Interviewer: The target is a DUF3301 domain-containing protein from Motilimonas: MKDLLILFAVFLICMWFWQQRKQSERAKVLITKHCESLNLQLLSVAQKNICFRPGADFFRYTFEFEFSSDTESCYVGMLYLNGEYKYHFELPPYRV

The starting antibody Fv, each chain numbered sequentially, is: VH: EVQLQQSGAELVKAGASVKLSCPASGLTSTYYTLHWVKQRPEQGLEWIGRILSDDGDTKFDPKFQGKATITADTSSNTAYLQLSSLTSEDTAVYYCARLETTGKEYWGQGTTLTVSS VL: DIQMTQSSSSFSVSLGDRVTITCKATEDIKNTLAWYQQKPGSAPRLLISGASNLETGVPSRFSGSGSGKDYTLSITSLQTEDVATYYCQQLRYPPRTFGGGTKLEIK

In silico complex, binder last:
């Protein structure tokens, strides 16, 4: 009885970490591609927040990334992941 | 290259609602962020909120939550600010600012809203 | 929410002076700060992005500096056309709040 509960708890923890890793990798891919399409140099990526909301888009992630527009500047942009497929970027004005 | 031609001045009675427009023209991008900014007479700038063009997501300063609504019409390339339950404190100039994916930021000329009692 | 404080609401200055305007955030904003110039009857004009990056077409007498919570806009050799109100804006987290503004006036 207790062995089955322990195995189930371990399974849920593993699924949680796999979900987090999956979204982190998706964020890195999206940010890299977005920066490349705008001719921006990606400098770093960090997860800032995770929120929960009822519905199809239960997991909401916020990623912050640093980029350069001219190899000397540094700016901070945001990527929001809403569920498994929806996302949107928010960038500051930057020097071109 | 982008121009924001905000709607003309408005005189509106207290308690009513108003909808200000910010049509964009010129070489616009598919993705942009549109901000609304309030400036009361002889006062500083206040950020109201913004809308993202891709999915219509909005965020507001808590001071304007419930007061302001931001919408966008992609077919007309126009963003709107609706203000409800107007009071004398809503008398101000309202600017729209559009950030294109190219990193350039464009400002409208401002719309003067006067709320009469 | 991040609040932005500009320490002075106005300065009386002379032409040719070096003017320094300060802006303080309630949290670290990682240089995600813009400086705007506004003349009466006109929309704000972006001068500095990313705390220190001078925008195209802005005279080189303008400069920005700072880090963390404390930021500065400097104008060397003040000109007549620089008489305006200057605002900082933090861009790290919504709401993207403005400072209260600093008005420059000629003595």
């Amino acid at each position: 009885m207790k062995d089955l509960l322990i195995l189930f708890a371990v399974f849920l923890i593993c699924m949680w970490f796999w979900q987090q890793r999956k979204q982190s990798e998706r964020a890195k891919v999206l940010i890299t591609k977005h920066c490349e399409s705008l001719n921006l140099q990606l400098l770093s990526v960090a997860q800032k927040n995770i929120c929960f909301r009822p519905g199809a888009d239960f997991f909401r992630y916020t990623f912050e990334f640093e980029f350069s527009s001219d190899t000397e500047s540094c700016y901070v942009g945001m990527l929001y992941l809403n569920g498994e497929y929806k996302y949107h970027f928010e960038l500051p004005p930057y020097r071109v | 290259e982008v121009q924001l031609q905000q709607s003309g001045a408005e005189l509106v009675k207290a308690g009513a609602s108003v909808k200000l427009s910010c049509p964009a023209s010129g070489l616009t991008s598919t993705y942009y962020t549109l901000h609304w900014v309030k400036q009361r007479p002889e006062q500083g700038l206040e950020w109201i909120g913004r809308i993202l063009s891709d999915d219509g997501d909005t965020k507001f300063d808590p001071k304007f939550q419930g007061k302001a609504t931001i919408t966008a019409d992609t077919s007309s390339n126009t963003a709107y600010l609706q203000l409800s339950s107007l009071t004398s404190e809503d008398t101000a100039v309202y600017y729209c600012a559009r950030l294109e994916t190219t990193g350039k930021e464009y400002w409208g000329q401002g719309t003067t809203l006067t709320v009469s009692s | 929410d991040i609040q932005m404080t500009q320490s002075s609401s106005s300065f009386s200055v002379s032409l040719g002076d070096r003017v320094t305007i300060t802006c303080k955030a309630t949290e670290d904003i990682k240089n995600t700060l813009a400086w705007y110039q506004q003349k009466p009857g006109s929309a704000p004009r972006l001068l500095i992005s990313g705390a220190s990056n001078l925008e195209t077409g802005v005279p080189s007498r303008f400069s920005g500096s700072g880090s963390g919570k404390d930021y500065t806009l400097s104008i060397t050799s003040l000109q007549t056309e620089d008489v305006a109100t200057y605002y900082c804006q933090q861009l790290r987290y919504p709401p993207r709040t403005f400072g209260g503004g600093t008005k420059l006036e000629i003595k």

Designer: Every structure and outcome here is a prediction, with no measured affinity behind it.

Interviewer: Light-chain E55 grazes target Y94 and R95, and light-chain R96 forms a salt bridge with target E90. Do E55→Q and R96→H make a better or a worse binder?

Designer: A better one, as predicted, so both are kept. Q55 packs against target R95, and H96 hydrogen-bonds to E90. Neutral polar side chains seem adequate here, though neither swap can take sole credit.

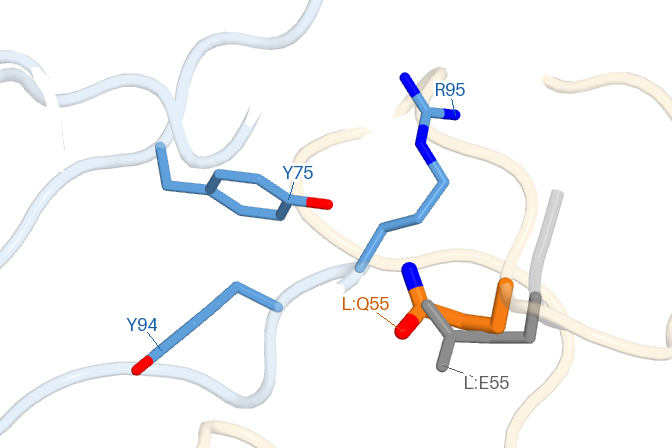
Light-chain E55→Q near target Y75, Y94 and R95, with the old side chain gray, the new orange and the target blue. In every panel, a dashed line is a polar contact in that particular model; the text follows the consensus of the predictions, so the two can differ.

Interviewer: In the heavy chain, D54 brushes target Y87 and H88, D57 packs against H88, and E105 against P93. What do D54→V, D57→T and E105→M do to affinity?

Designer: They sharply reduce predicted affinity. V54 reaches target H88, but T57 and M105 make little contact. The binder shifts, and heavy-chain R50 loses its salt bridge to target E90, which may outweigh the new packing.

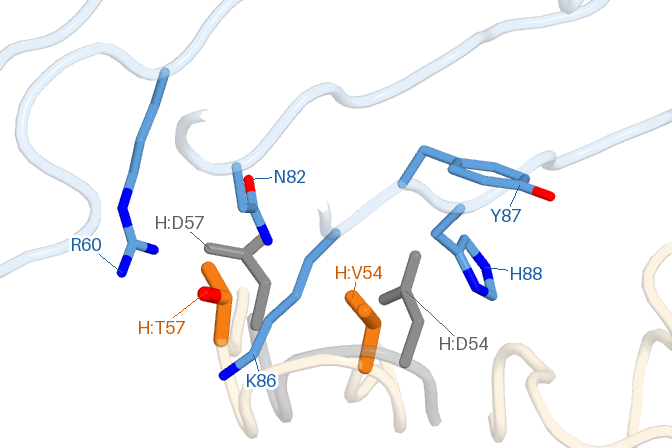
Heavy-chain D54→V and D57→T near target R60, Y87 and H88, with the old binder overlaid on the new pose.

Interviewer: Heavy-chain T101 hydrogen-bonds through its backbone to target Y94, while heavy-chain K104 has no steady partner. Would T101→N and K104→E loosen the hold?

Designer: No, the modelled hold is about the same, and neither is adopted. N101 keeps the bond, which needs no particular side chain, and E104 only skims target V96.

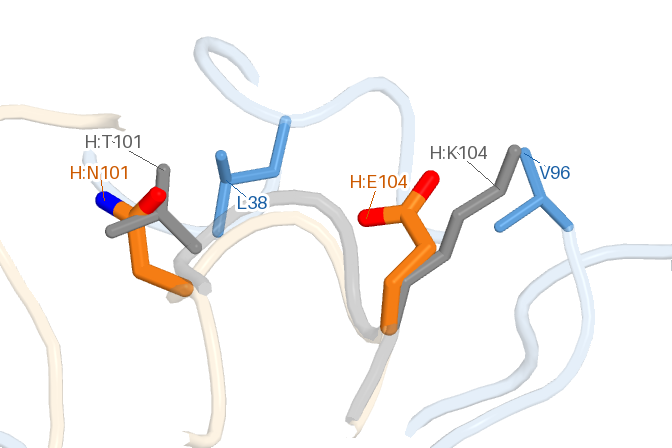
Heavy-chain T101→N and K104→E with target L38 and V96.

Interviewer: Heavy-chain E105 rests on target P93. Light-chain R92 pairs with target E64 but sits near the like-charged K48. Is the effect of E105→K and R92→S positive, negative or null?

Designer: Negative, by prediction. K105 still rests on target P93, while S92 merely brushes M78. Losing the salt bridge probably costs more than escaping the repulsion saves.

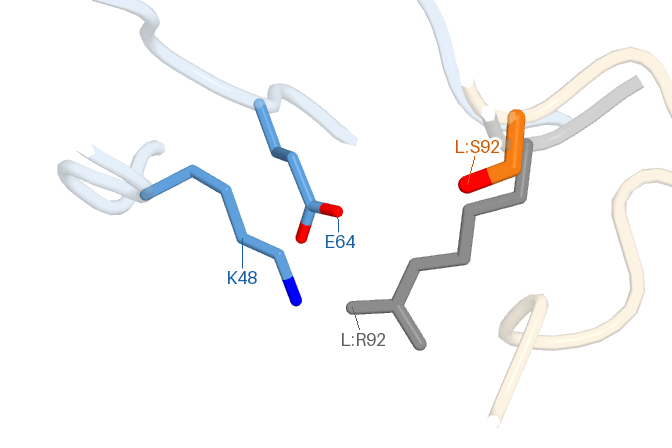
Light-chain R92→S with target K48 and E64.

Interviewer: Heavy-chain T101 and E105 still contact target Y94 and P93, and light-chain L91 hardly reaches P92 and P93. Are T101→N, E105→L and L91→F harmful or helpful?

Designer: Helpful, the predictions say, and all three join the best design so far. F91 packs against both target prolines, N101 adds packing on L38, and L105 lightly touches P93. Aromatic rings stack well on proline, so F91 is a plausible contributor, but it isn't isolated.

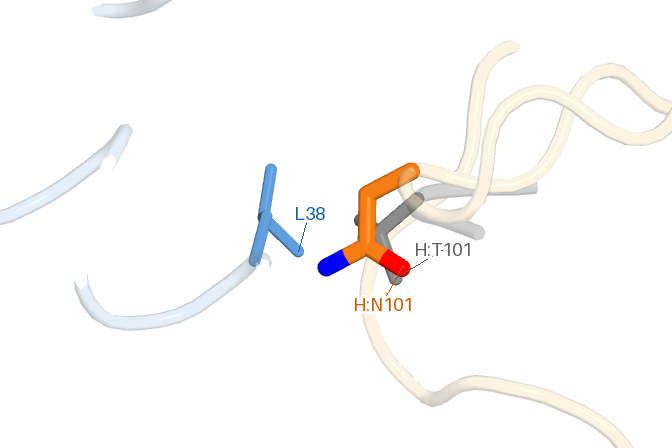
Heavy-chain T101→N beside target L38.

Interviewer: Heavy-chain G103 bonds backbone to backbone with target Y94, and heavy-chain K104 now lies against V96. How do G103→T and K104→T affect the favourability of binding?

Designer: Computed favourability goes down. Neither threonine finds a steady contact, and heavy-chain T102 also loses its bond to target Y94. Glycine may allow a close approach that a branched side chain prevents.

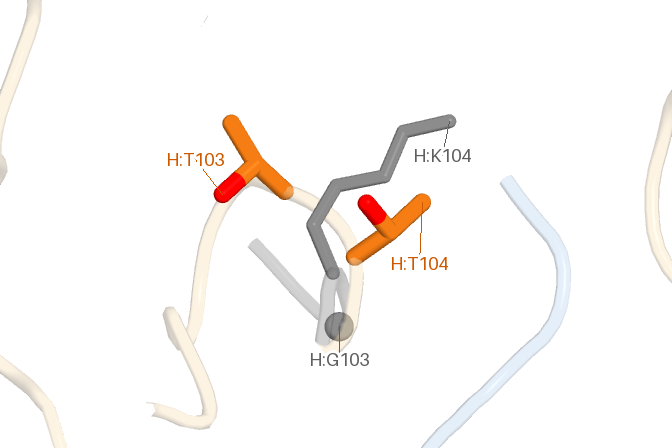
Heavy-chain G103→T and K104→T, with the old binder overlaid on the new pose and no target residue close enough to draw.

Interviewer: Heavy-chain L99 packs against target P92 and P93. Light-chain Q55 now only skims target Y75, Y94 and R95, and light-chain P94 skims E90. Better or worse with L99→R, Q55→E and P94→E?

Designer: Far worse in the prediction, which finds no reliable binding arrangement, so there are no new contacts to read. Burying arginine against prolines could be costly, as could placing glutamate near target E90.

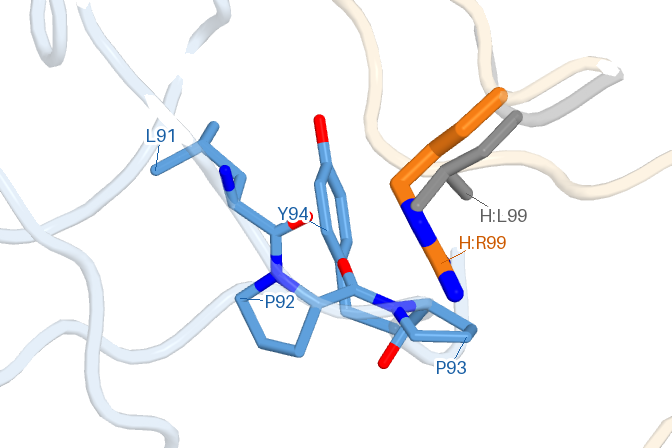
Heavy-chain L99→R overlaid on the earlier pose, with target L91, P92, P93 and Y94.

Interviewer: Heavy-chain Y31 has no stable contact, and heavy-chain K104 sits on target V96. What do Y31→D and K104→E do to affinity?

Designer: They leave predicted affinity about where it was, so neither is kept. D31 grazes target H34, and E104 packs on V96 as lysine did. Charge at heavy-chain 104 seems to matter little in this pose.

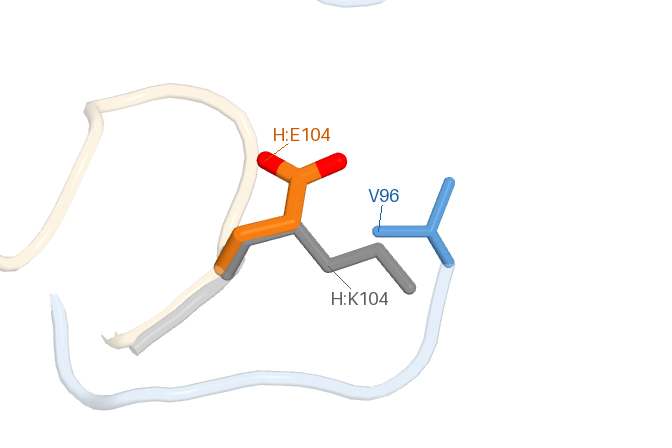
Heavy-chain K104→E beside target V96.

Interviewer: Light-chain T32 is marginally in touch with target V76 and P92, and light-chain Y93 with M78. Would T32→N and Y93→E, plus heavy-chain K104→E away from its lysine contact with target V96, loosen the hold?

Designer: No, the modelled hold tightens, and this becomes the best design so far. N32 hydrogen-bonds to the target's V76 backbone and packs on P92, E93 forms a salt bridge with K48, and E104 lies against R95. The pose shifts, pairing heavy-chain D55 with target R60 and N82. Since both earlier mutants with K104→E changed little, the light-chain swaps are the likelier cause.

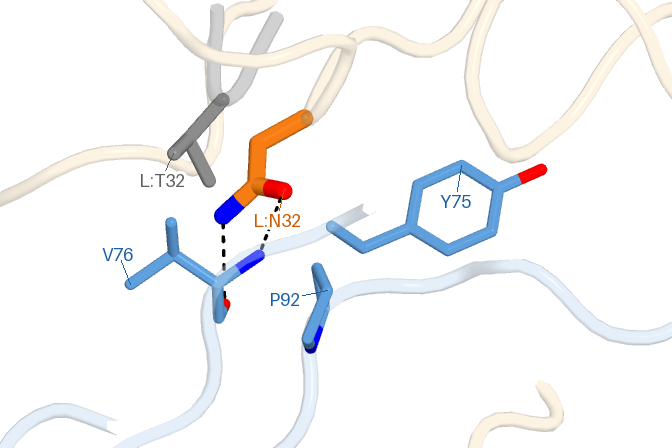
Light-chain T32→N with target Y75, V76 and P92.

Interviewer: In the heavy chain, L52 packs on target Y80 and H88, D55 holds R60 and N82, and L99 covers P92 and P93. Are L52→Y, D55→F and L99→I positive, negative or null?

Designer: Strongly negative, as computed. The binder moves, with Y52 on target H88 and F89, F55 on K86 and Y87, and I99 scarcely touching. Heavy-chain positions 55 and 57 both lose their salt bridges to target R60, and aromatic packing apparently cannot compensate.

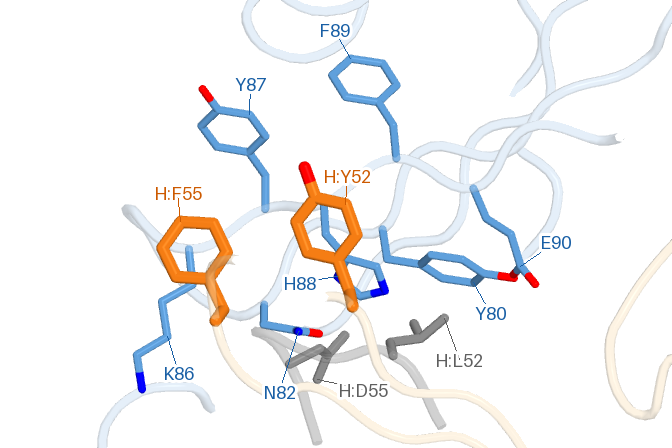
Heavy-chain L52→Y and D55→F near target Y80, N82, K86, Y87, H88 and F89.

Interviewer: Heavy-chain D54 brushes target Y87 and H88, and heavy-chain N101 bonds through its backbone to H34. Light-chain N53 bonds to target Y75 and the Y94 backbone. Are D54→S, N101→T and N53→D harmful or helpful?

Designer: Very harmful, by prediction. D53 gains a salt bridge with target R95, but S54 and T101 make only glancing contacts, and both heavy-chain bridges to target R60 disappear. One new charge pair may not repay those losses.

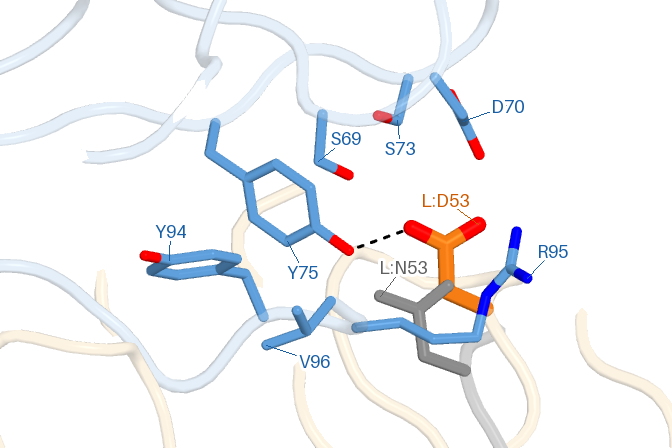
Light-chain N53→D near target Y75, Y94, R95 and V96.

Interviewer: Heavy-chain L99 lies on target P92 and P93, and light-chain F91 on P93. How do L99→T and F91→L affect the favourability of binding?

Designer: Predicted favourability falls steeply. T99 just reaches target L91, and light-chain L91 just reaches target P93. Light-chain K30 and N31 lose contacts too. The smaller side chains probably leave the prolines poorly covered.

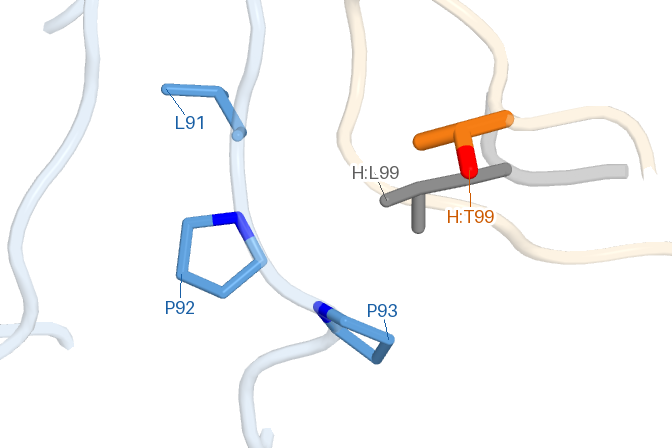
Heavy-chain L99→T with target L91, P92 and P93.

Interviewer: Take heavy-chain L99 on those prolines again, light-chain T56 grazing target V96, and light-chain E93 paired with K48. Do L99→W, T56→F and E93→Q make a better or a worse binder?

Designer: A much worse one, as modelled. W99 packs on target E90 and L91 instead, F56 finds no partner, and Q93 gives up the salt bridge. Heavy-chain G103 loses its backbone bonds as well. Tryptophan may be too bulky, though the lost charge could also matter.

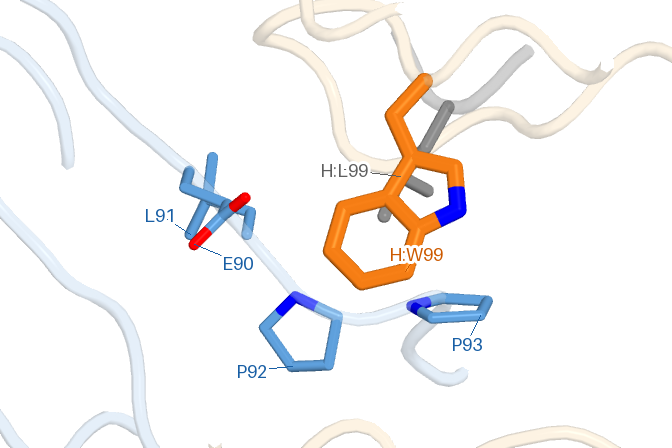
Heavy-chain L99→W with target E90, L91, P92 and P93.

Interviewer: Heavy-chain G103 bonds to the backbone of target Y94 and R95, and heavy-chain L105 now packs on P93. What do G103→D and L105→E do to affinity?

Designer: They greatly reduce predicted affinity. D103 only skims target V96, E105 has no lasting contact, and the pose shifts. Earlier designs accommodated E105, so I suspect the loss of glycine, whose backbone bonds vanish with either replacement.

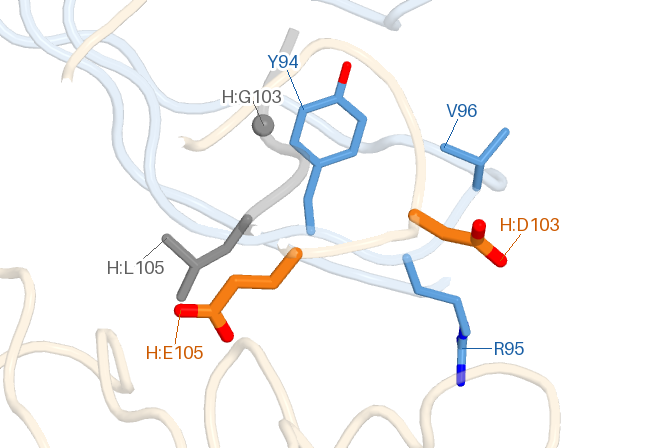
Heavy-chain G103→D and L105→E near target Y94, R95 and V96, with the old binder overlaid on the new pose.

Interviewer: Heavy-chain D57 forms salt bridges with target R53 and R60. Light-chain F91 packs on target P93, and light-chain H96 now barely reaches E90. Would D57→E, F91→L and H96→K loosen the hold?

Designer: Yes, the modelled hold loosens. K96 pairs with target E90, but the binder shifts, E57 leaves the arginines for H88, and light-chain L91 only brushes the prolines. Even keeping the charge, a longer side chain at heavy-chain 57 may fit less well.

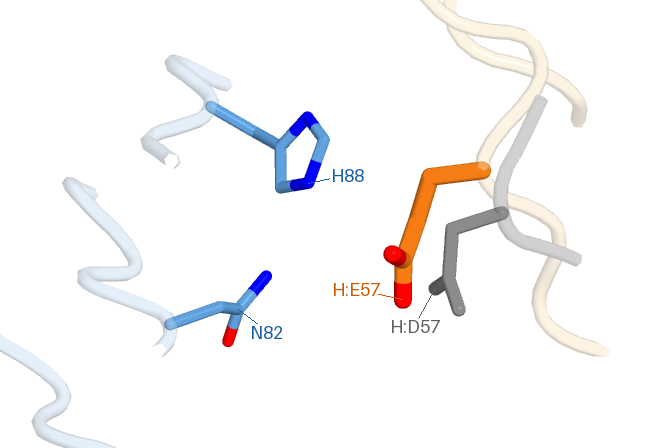
Heavy-chain D57→E near target N82 and H88, with the old binder overlaid on the new pose.

Interviewer: Which design comes out best overall?

Designer: The one with heavy-chain T101→N, K104→E and E105→L, and light-chain T32→N, E55→Q, L91→F, Y93→E and R96→H. It is predicted to bind far better than the start, with a confidently modelled interface: VH: EVQLQQSGAELVKAGASVKLSCPASGLTSTYYTLHWVKQRPEQGLEWIGRILSDDGDTKFDPKFQGKATITADTSSNTAYLQLSSLTSEDTAVYYCARLENTGELYWGQGTTLTVSS VL: DIQMTQSSSSFSVSLGDRVTITCKATEDIKNNLAWYQQKPGSAPRLLISGASNLQTGVPSRFSGSGSGKDYTLSITSLQTEDVATYYCQQFREPPHTFGGGTKLEIK

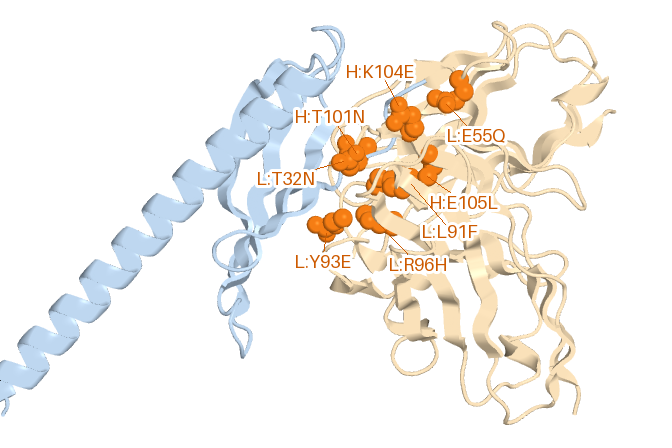
The final complex, with the target pale blue, the binder pale orange and the changed side chains as orange spheres.

Interviewer: What does this target want from a binder?

Designer: The predictions favor nonpolar cover for target P92 and P93, from leucine at heavy-chain 99 and 105 and phenylalanine at light-chain 91. They favor glycine at heavy-chain 103, against the target's Y94 and R95 backbone, and amides at light-chain 32, 53 and 55 to bond with the backbone of target V76, Y94 and R95.

Around that core, they favor matched charges. Aspartates at heavy-chain 55 and 57 meet target R60, and heavy-chain R50 meets target E90. Light-chain K30, R92 and E93 meet target E66, E64 and K48, respectively.

Because the swaps came in groups, individual roles remain inferences. Still, the predictions argue against replacing heavy-chain L99 or G103, shrinking light-chain F91, or gaining a new salt bridge at the expense of those to target R60.